# Tuning a minibinder against a bS18 acetyltransferase

The target is the [ribosomal protein bS18]-alanine N-acetyltransferase from Oceanospirillales: MPIRLMQEEDLAAVMINENAAYDFPWSSSIMASNQKRHYCVVFEAAADSENAGEVLGHAILSTVVDEASVLNIAVSPKAQRQRVGYQLMDDILQYAGSRNCIEVFLEVRESNRPAFTMYHQFGFNEVGVRNNYYPSHQGRENAILLACYL

The starting design is a helical minibinder of 90 residues: MTEEQKRLHEERLQVLPIYQEFMEEVADRYLETGRIADAEDAEEMLNRYAEEYGLSDYMILLLAEYMSLFVEFLSSLENHDDLLEIFKGL

Co-folded model of the target and the binder:
Amino acid sequence: MPIRLMQEEDLAAVMINENAAYDFPWSSSIMASNQKRHYCVVFEAAADSENAGEVLGHAILSTVVDEASVLNIAVSPKAQRQRVGYQLMDDILQYAGSRNCIEVFLEVRESNRPAFTMYHQFGFNEVGVRNNYYPSHQGRENAILLACYL
Amino acid sequence: MTEEQKRLHEERLQVLPIYQEFMEEVADRYLETGRIADAEDAEEMLNRYAEEYGLSDYMILLLAEYMSLFVEFLSSLENHDDLLEIFKGL
Repeated sequence: MPIRLMQEEDLAAVMINENAAYDFPWSSSIMASNQKRHYCVVFEAAADSENAGEVLGHAILSTVVDEASVLNIAVSPKAQRQRVGYQLMDDILQYAGSRNCIEVFLEVRESNRPAFTMYHQFGFNEVGVRNNYYPSHQGRENAILLACYL
Repeated sequence: MTEEQKRLHEERLQVLPIYQEFMEEVADRYLETGRIADAEDAEEMLNRYAEEYGLSDYMILLLAEYMSLFVEFLSSLENHDDLLEIFKGL
């Protein structure tokens, strides 16, 4: 399976992917703290691919009581059309179910149309809006809060 | 959804903005004093929110766990710039 637990040794590669995937990435120390505290996975490129051994995606899920939150999910621009995001989401939702979570939350930029398509396919629906939550090049952008029952 | 499942869903949604208020209050206190909130501060704030918003036992449990995770997360950060990055993203 291309998805495996994130290890401390992966952090440098994870940060390469984080910086490539986002205009406003987490810092390396924030990533390191989250790796120690939450369920964290990486998508590693197949050994027979041109990106062999690279981290093509990562995801971080927290669980609290009977609910979970997707804290970060990032896909390398190099890995478009490989369904890396779908595989990551499937993995972290299976994990949430194994922890007896009954609901999963995430936030997404209002402008991120491809992400909405994927999240809707997994059963996420809008439950709220957080005004000016995300930084943007034109100031700040709203976040849409999505929830999914497991 | 059962009526119980629906009630728990609605309670979970009500906790989210209260947790947001908690994180913003922690940020404000840090910017004013330079002091990172600890478990005792979180307990004080939880008691105040529980009274103010009339929180159910389930909501108190959920909010307390979120608060604990946030306080522990802040304590794991080593520098002012990382703290500011977190607070800017609230």

The site has several neighbourhoods. The binder's helix 1 lies across target strands bearing E103, F105, V127 and R130. Helix 3 runs from the target's V64–E67 turn to a helix presenting S33 and R37, while helix 4 meets the target's S27, S29 and I30.

Each variant is compared with the incumbent, the best design so far. Every structure here, and every gain, loss or tie, is a computational estimate rather than a measurement.

## 1. E72P

The binder's E72, in helix 3, forms a salt bridge with the target's R37. What does E72P do to predicted binding?

Result: Decline. P72 makes a backbone hydrogen bond to R37, but the salt bridge is gone. The lost charge probably matters, and proline may also strain the helix. The starting design stays.

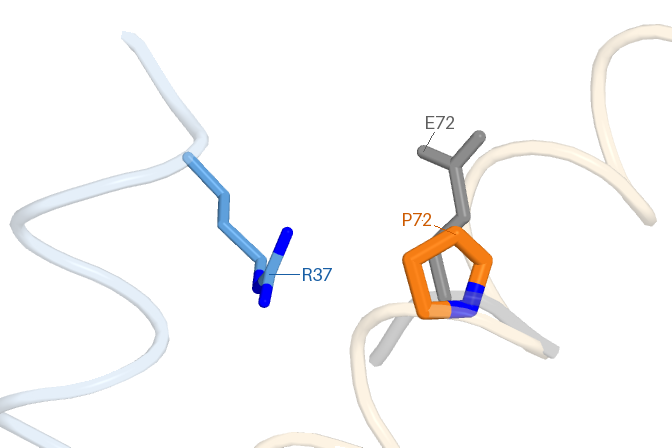
E72P near the target's R37, with the old side chain gray, the new one orange and target residues blue. Throughout, dashed lines are the polar contacts of just the one model drawn; the text follows the consensus of the predictions, so the two can differ.

## 2. Q20R

In helix 1, the binder's Q20 hydrogen-bonds to the target's R130. Does Q20R damage predicted binding?

Result: It doesn't; modelled binding improves. R20 forms a salt bridge with the target's E107 and rests against R130. Elsewhere, the binder's R12 gains contact with the target's F105, and its E85 adds a hydrogen bond to the target's S27. Reaching the acidic E107 apparently outweighs having two arginines close together. Q20R is carried forward.

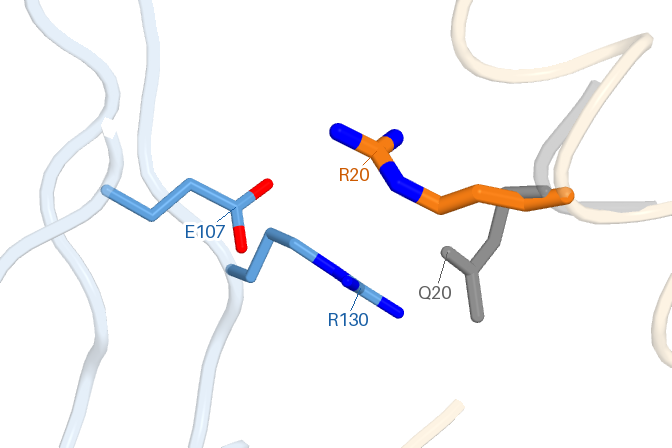
Q20R with the target's E107 and R130.

## 3. E72D

This replacement shortens the binder's E72, the partner of the target's R37, by one carbon. How does E72D affect the computed favourability of binding?

Result: It is essentially unaffected. D72 keeps the salt bridge and adds a backbone hydrogen bond to R37. Charge seems to count for more than exact reach, perhaps because arginine is flexible enough to meet either acid. The incumbent keeps E72.

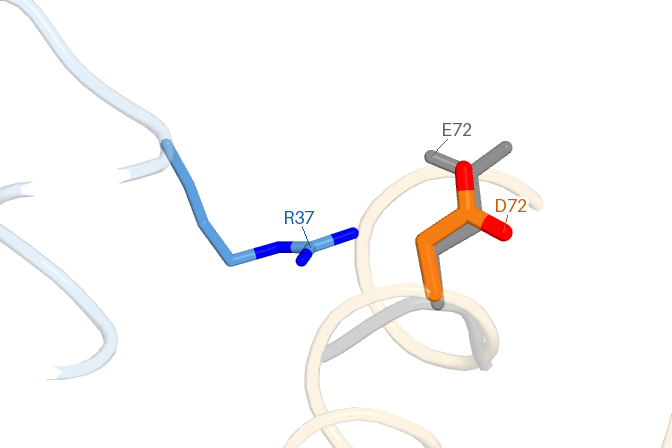
E72D with the target's R37.

## 4. E72V

Valine puts a small, branched hydrocarbon where the binder's E72 pairs with the target's R37. Would ordering E72V be expected to give me a better binder?

Result: No, a much worse one by prediction. The variant finds no reliable placement on the target. Valine cannot pair with arginine and is a poor helix former, which may both contribute, though the contacts don't explain why it fares worse than proline.

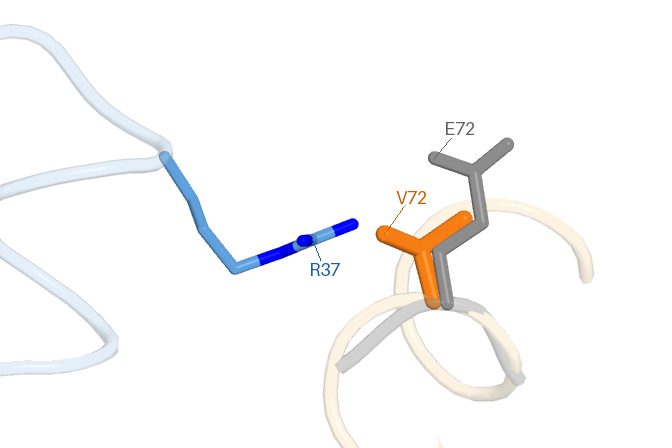
E72V overlaid on the earlier design's pose, with the target's R37.

## 5. L13A

The binder's L13, in helix 1, sits against the target's F105 and V127. What is the forecast for binding with L13A?

Result: Decline. A13 makes no lasting contact, and the neighbouring R12 loses its packing against the target's E103 and F105. Alanine is probably too short to cover this hydrophobic patch on the strands. L13 stays.

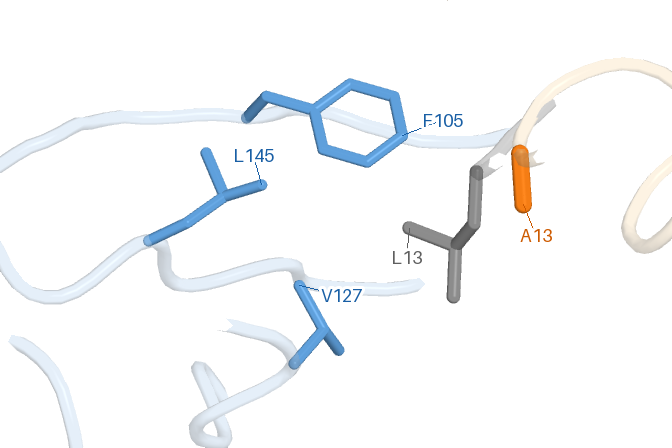
L13A with the target's F105, V127 and L145.

## 6. R12H

The binder's R12, in helix 1, forms salt bridges with the target's D66 and E103 and lies against E67, I102, E103 and F105. Does R12H harm modelled binding?

Result: It does; predicted binding suffers badly. No trustworthy complex emerges. Histidine is shorter than arginine and mostly neutral at physiological pH, so it is unlikely to span the two acids or balance their charge.

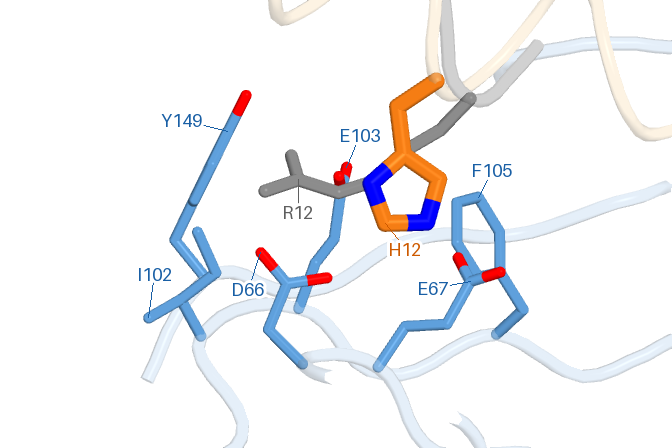
R12H overlaid on the earlier design's pose, with the target's D66, E67, I102, E103, F105 and Y149.

## 7. S76L

In helix 3, the binder's S76 hydrogen-bonds to the target's S33. What happens to the predicted favourability of binding with S76L?

Result: It goes down. L76 leans against the target's R37, and the bond to S33 disappears. Hydrocarbon contact seems a poor trade for a hydroxyl on this polar face of the target helix. The replacement is dropped.

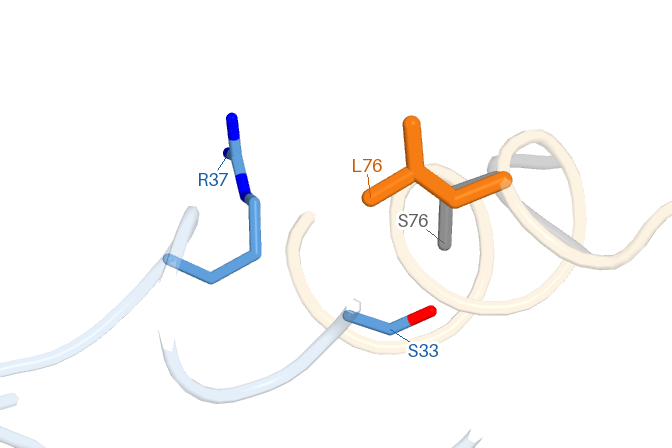
S76L with the target's S33 and R37.

## 8. Y58T

The binder's Y58, in helix 3, both hydrogen-bonds to the target's D66 and rests against it. Is Y58T worth ordering for better predicted binding?

Result: No, it is computed to be far worse. Its position on the target becomes uncertain. Threonine has a hydroxyl too, but without tyrosine's ring it probably cannot reach D66 or provide the same contact surface.

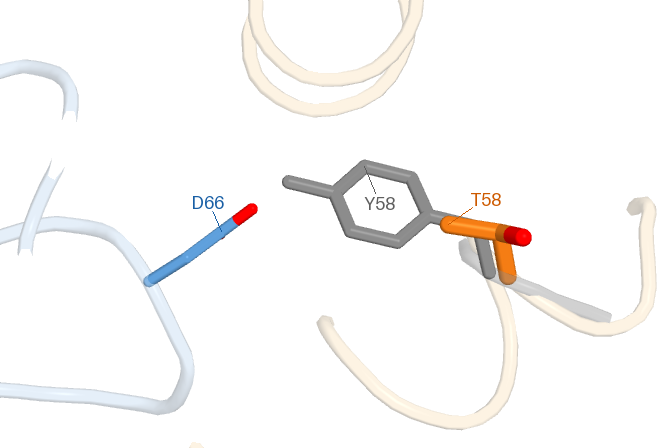
Y58T overlaid on the earlier design's pose, with the target's D66.

## 9. Y58K

Here lysine replaces the binder's Y58, the ring that touches and hydrogen-bonds to the target's D66. Which word sums up the predicted effect of Y58K on binding?

Result: Decline. Despite the opposite charge nearby, K58 settles on no target residue. The binder's R12 also loses its salt bridge to the target's E103 and its packing against E103 and F105. Together, the replacements at 58 suggest that a rigid ring holding a hydroxyl in place suits D66 better than a short or flexible side chain.

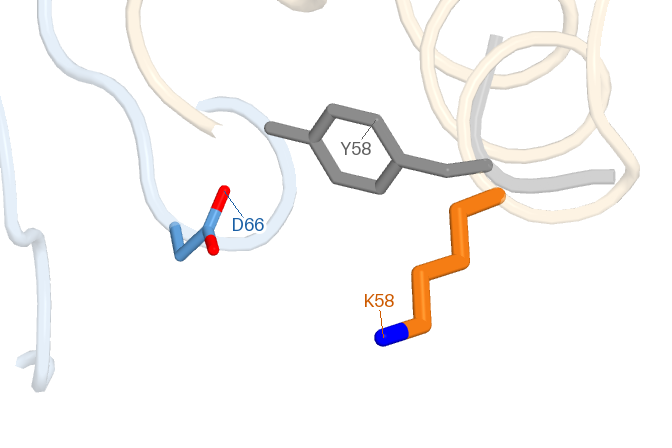
Y58K with the target's D66.

## 10. M1N

The binder's first residue, M1, lies in a loop and touches the target's Y149. Does M1N weaken predicted binding?

Result: It doesn't; modelled binding is about the same. N1 has no persistent partner, so the methionine contact appears dispensable, as is plausible for a mobile chain end. With nothing gained, the incumbent stands.

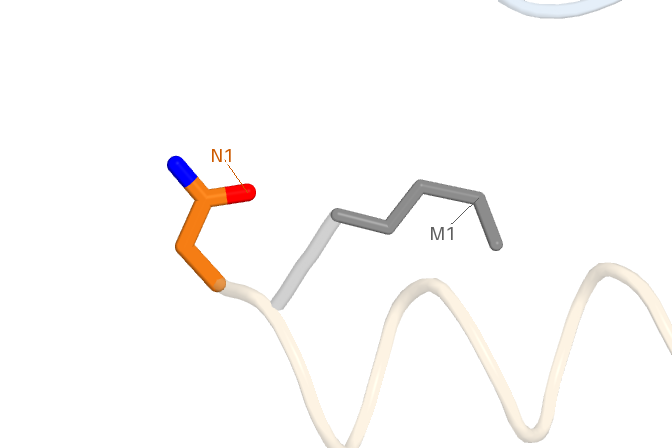
M1N, with the old binder overlaid on the new pose and no target residue near enough to draw.

## 11. L62F

In helix 3, the binder's L62 nestles against the target's V65 and E67. How does the computed favourability of binding respond to L62F?

Result: It falls steeply. F62 keeps both contacts and adds the target's V64, and the binder's D82 gains a hydrogen bond to the target's S27. But three binder-to-target contacts vanish: the R20–E107 salt bridge, Y58's packing against D66 and F73's against R37. The bulkier ring may push the binder out of register, so that a local gain costs contacts across the interface. L62 stays.

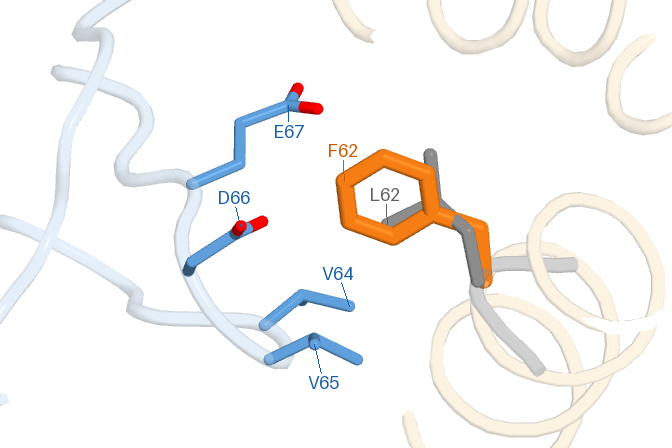
L62F with the target's V64, V65, D66 and E67.

## 12. L90A

The binder's last residue, L90, sits in a loop and only grazes the target's R130 and Y133. Should I expect a better binder if I order L90A?

Result: No, the prediction is a worse one. A90 has no regular contact. The binder's E85 loses its hydrogen bonds to the target's S27, although its D82 gains one there. The leucine may help position the end of helix 4, since its own light contacts hardly explain the decline.

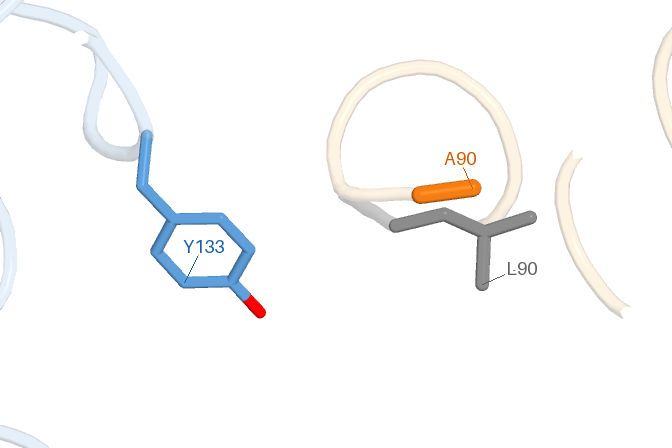
L90A with the target's Y133.

## 13. H9R

The binder's H9, in helix 1, touches and hydrogen-bonds to the target's E103 and Y149. What change in binding is predicted for H9R?

Result: None. R9 forms a salt bridge with E103 but gives up Y149, while the binder's R12 loses its bridge to the target's D66 and its contact with F105. The gain and losses seem to cancel, perhaps because two arginines crowd the same acidic patch. H9 is retained.

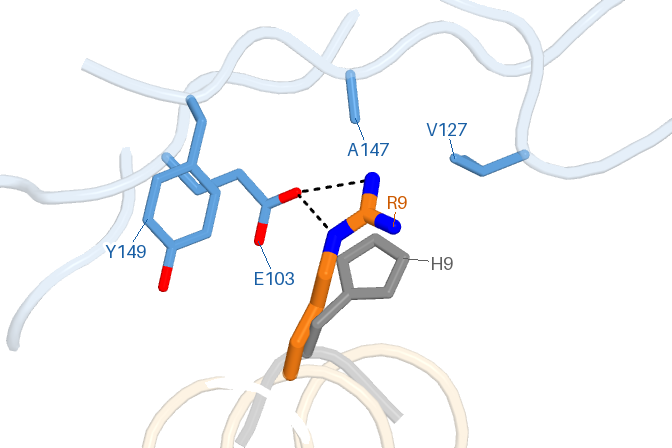
H9R with the target's E103, V127, A147 and Y149.

## 14. L69M

The binder's L69, in helix 3, lies against the target's H38. Is L69M damaging to predicted binding?

Result: It isn't; computed binding improves. M69 keeps H38 and also reaches the target's V64. Methionine is still hydrophobic, but longer and unbranched, which probably lets it fit between the two residues. The incumbent is now Q20R/L69M.

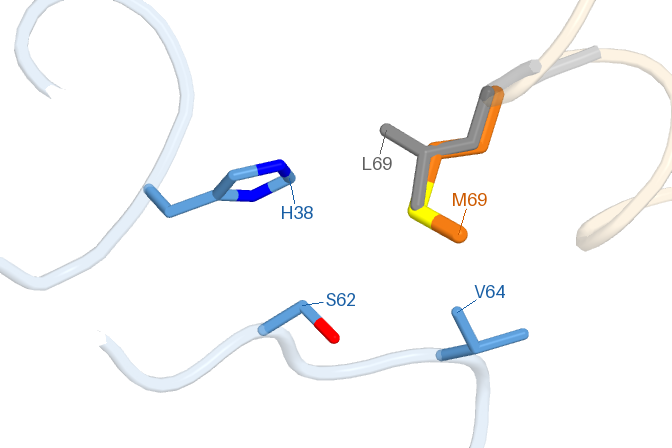
L69M with the target's H38, S62 and V64.

## 15. R12G

In this incumbent, the binder's R12 bridges the target's D66 and E103 and also touches E67. What does R12G do to the modelled favourability of binding?

Result: It drops sharply. The variant cannot be placed on the target with confidence. Glycine removes the side chain and may loosen helix 1 too. Since histidine also fares badly, the likeliest common cause is the loss of a long, positive group among the target's acids.

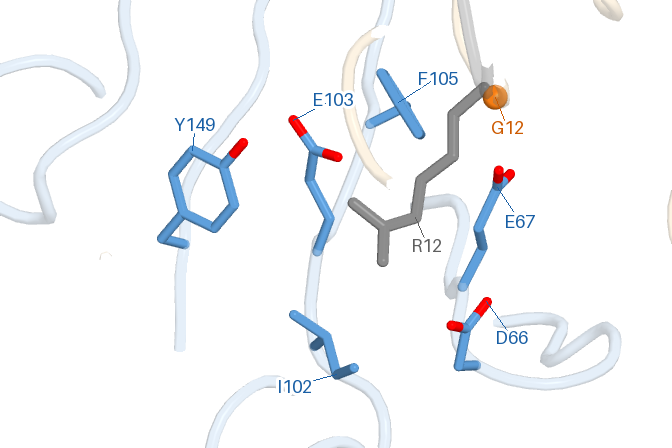
R12G overlaid on the earlier design's pose, with the target's D66, E67, I102, E103, F105 and Y149.

## 16. E72M

Methionine offers roughly the length of the binder's E72, which pairs with the target's R37, but no charge. Would an order for E72M be expected to beat the incumbent?

Result: No, predicted binding is much worse. No convincing bound arrangement appears. Methionine is comfortable in helices, so the missing charge is the more likely problem. Of the replacements at 72, only the acidic one holds its ground.

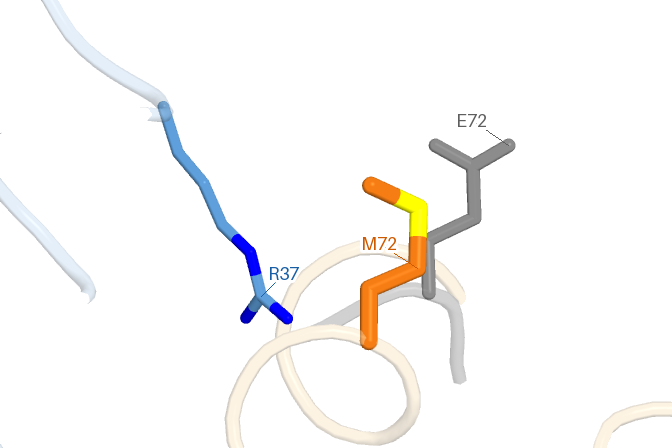
E72M with the target's R37.

## 17. L62R

This variant puts a positive charge in place of the binder's L62, which contacts the target's V65 and E67. What verdict describes the predicted consequence of L62R for binding?

Result: Decline, and a large one. Although E67 could in principle pair with arginine, the model settles on no dependable complex. As with phenylalanine, the side chain may simply be too big, and here it also brings charge up against the hydrophobic V65.

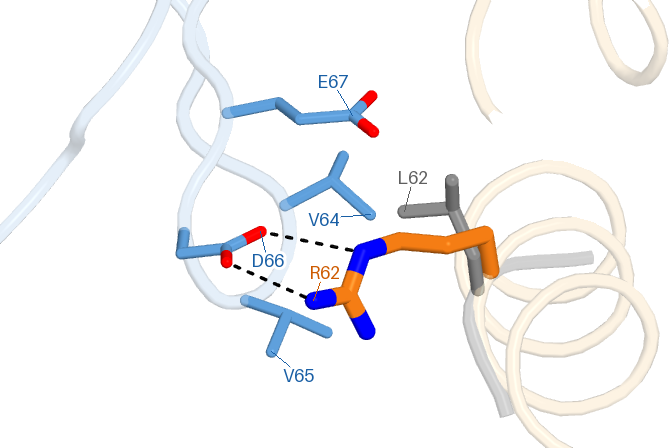
L62R with the target's V64, V65, D66 and E67.

## 18. L90V

The binder's terminal L90 now makes a backbone hydrogen bond to the target's R130. Does L90V hurt computed binding?

Result: It does; predicted binding suffers. V90 merely brushes the target's R130 and Y133, and the backbone bond is lost. As with alanine, the binder's E85 loses a hydrogen bond to the target's S27 while its D82 gains one. The recurrence suggests that shortening this side chain shifts how helix 4 sits. L90 stays.

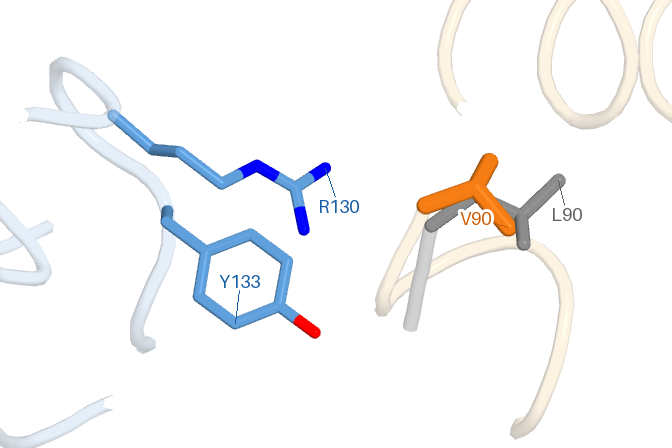
L90V with the target's R130 and Y133.

## 19. Y66K

In helix 3, the binder's Y66 rests against the target's V64 and E67 and hydrogen-bonds to E67. How is the predicted favourability of binding affected by Y66K?

Result: It goes up. K66 keeps the V64 contact and forms a salt bridge with E67. Lysine probably suits this spot because its hydrocarbon stem can lie along the valine while its tip meets the acid. That apparently outweighs the binder's H9 losing the target's Y149 and its R12 losing contact with E67. Y66K is kept.

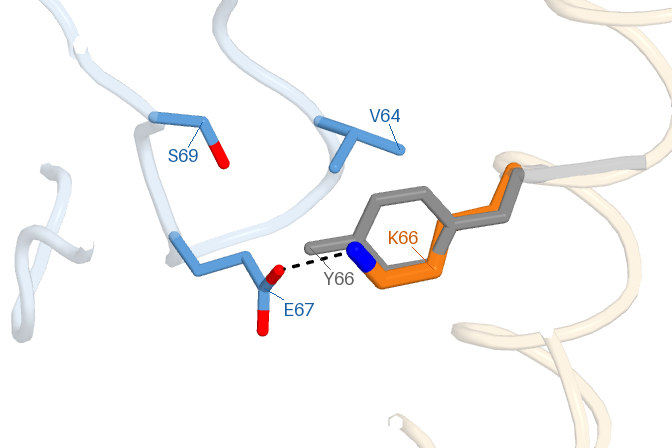
Y66K with the target's V64, E67 and S69.

## What this target wants from a binder

The best design overall is Q20R/Y66K/L69M, which has a confidently modelled interface and is predicted to bind far better than the start: MTEEQKRLHEERLQVLPIYREFMEEVADRYLETGRIADAEDAEEMLNRYAEEYGLSDYMILLLAEKMSMFVEFLSSLENHDDLLEIFKGL

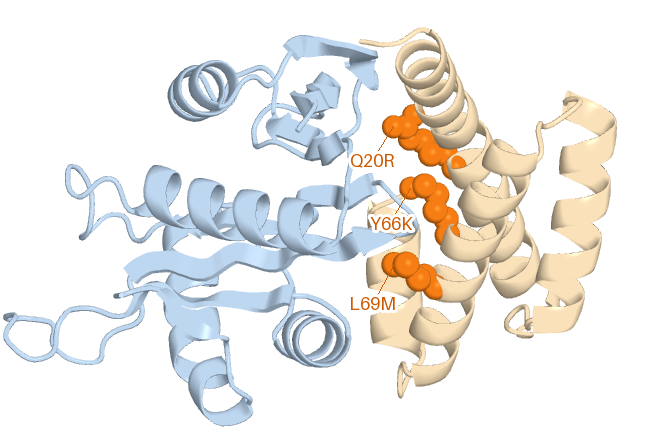
The final complex, with the target pale blue, the binder pale orange and the side chains that differ from the start as orange spheres.

The predictions favour well-placed complementary charges. On the binder, that means arginine at 12 for the target's D66 and E103, arginine at 20 for E107, lysine at 66 for E67, and either acid at 72 for R37. Proximity to an acid is not enough: a new positive charge is neutral at binder position 9 and costly at 58 and 62.

Between the charges, the predictions favour hydrophobic side chains of the right size: the binder's L13 over the target's F105 and V127, L62 against V65, and M69 spanning H38 and V64. They also favour keeping the binder's Y58 for the target's D66, S76 for S33, and leucine at 90. Helix 4's contacts with the target's S27, S29 and I30 persist, though the residues making them go untested. The binder's M1 appears to matter little.

The changes to avoid, by these predictions, are removing the charge at binder position 12 or 72, enlarging 62, giving up the tyrosine at 58, trimming 13 or 90, and exchanging the hydroxyl at 76 for hydrophobic bulk.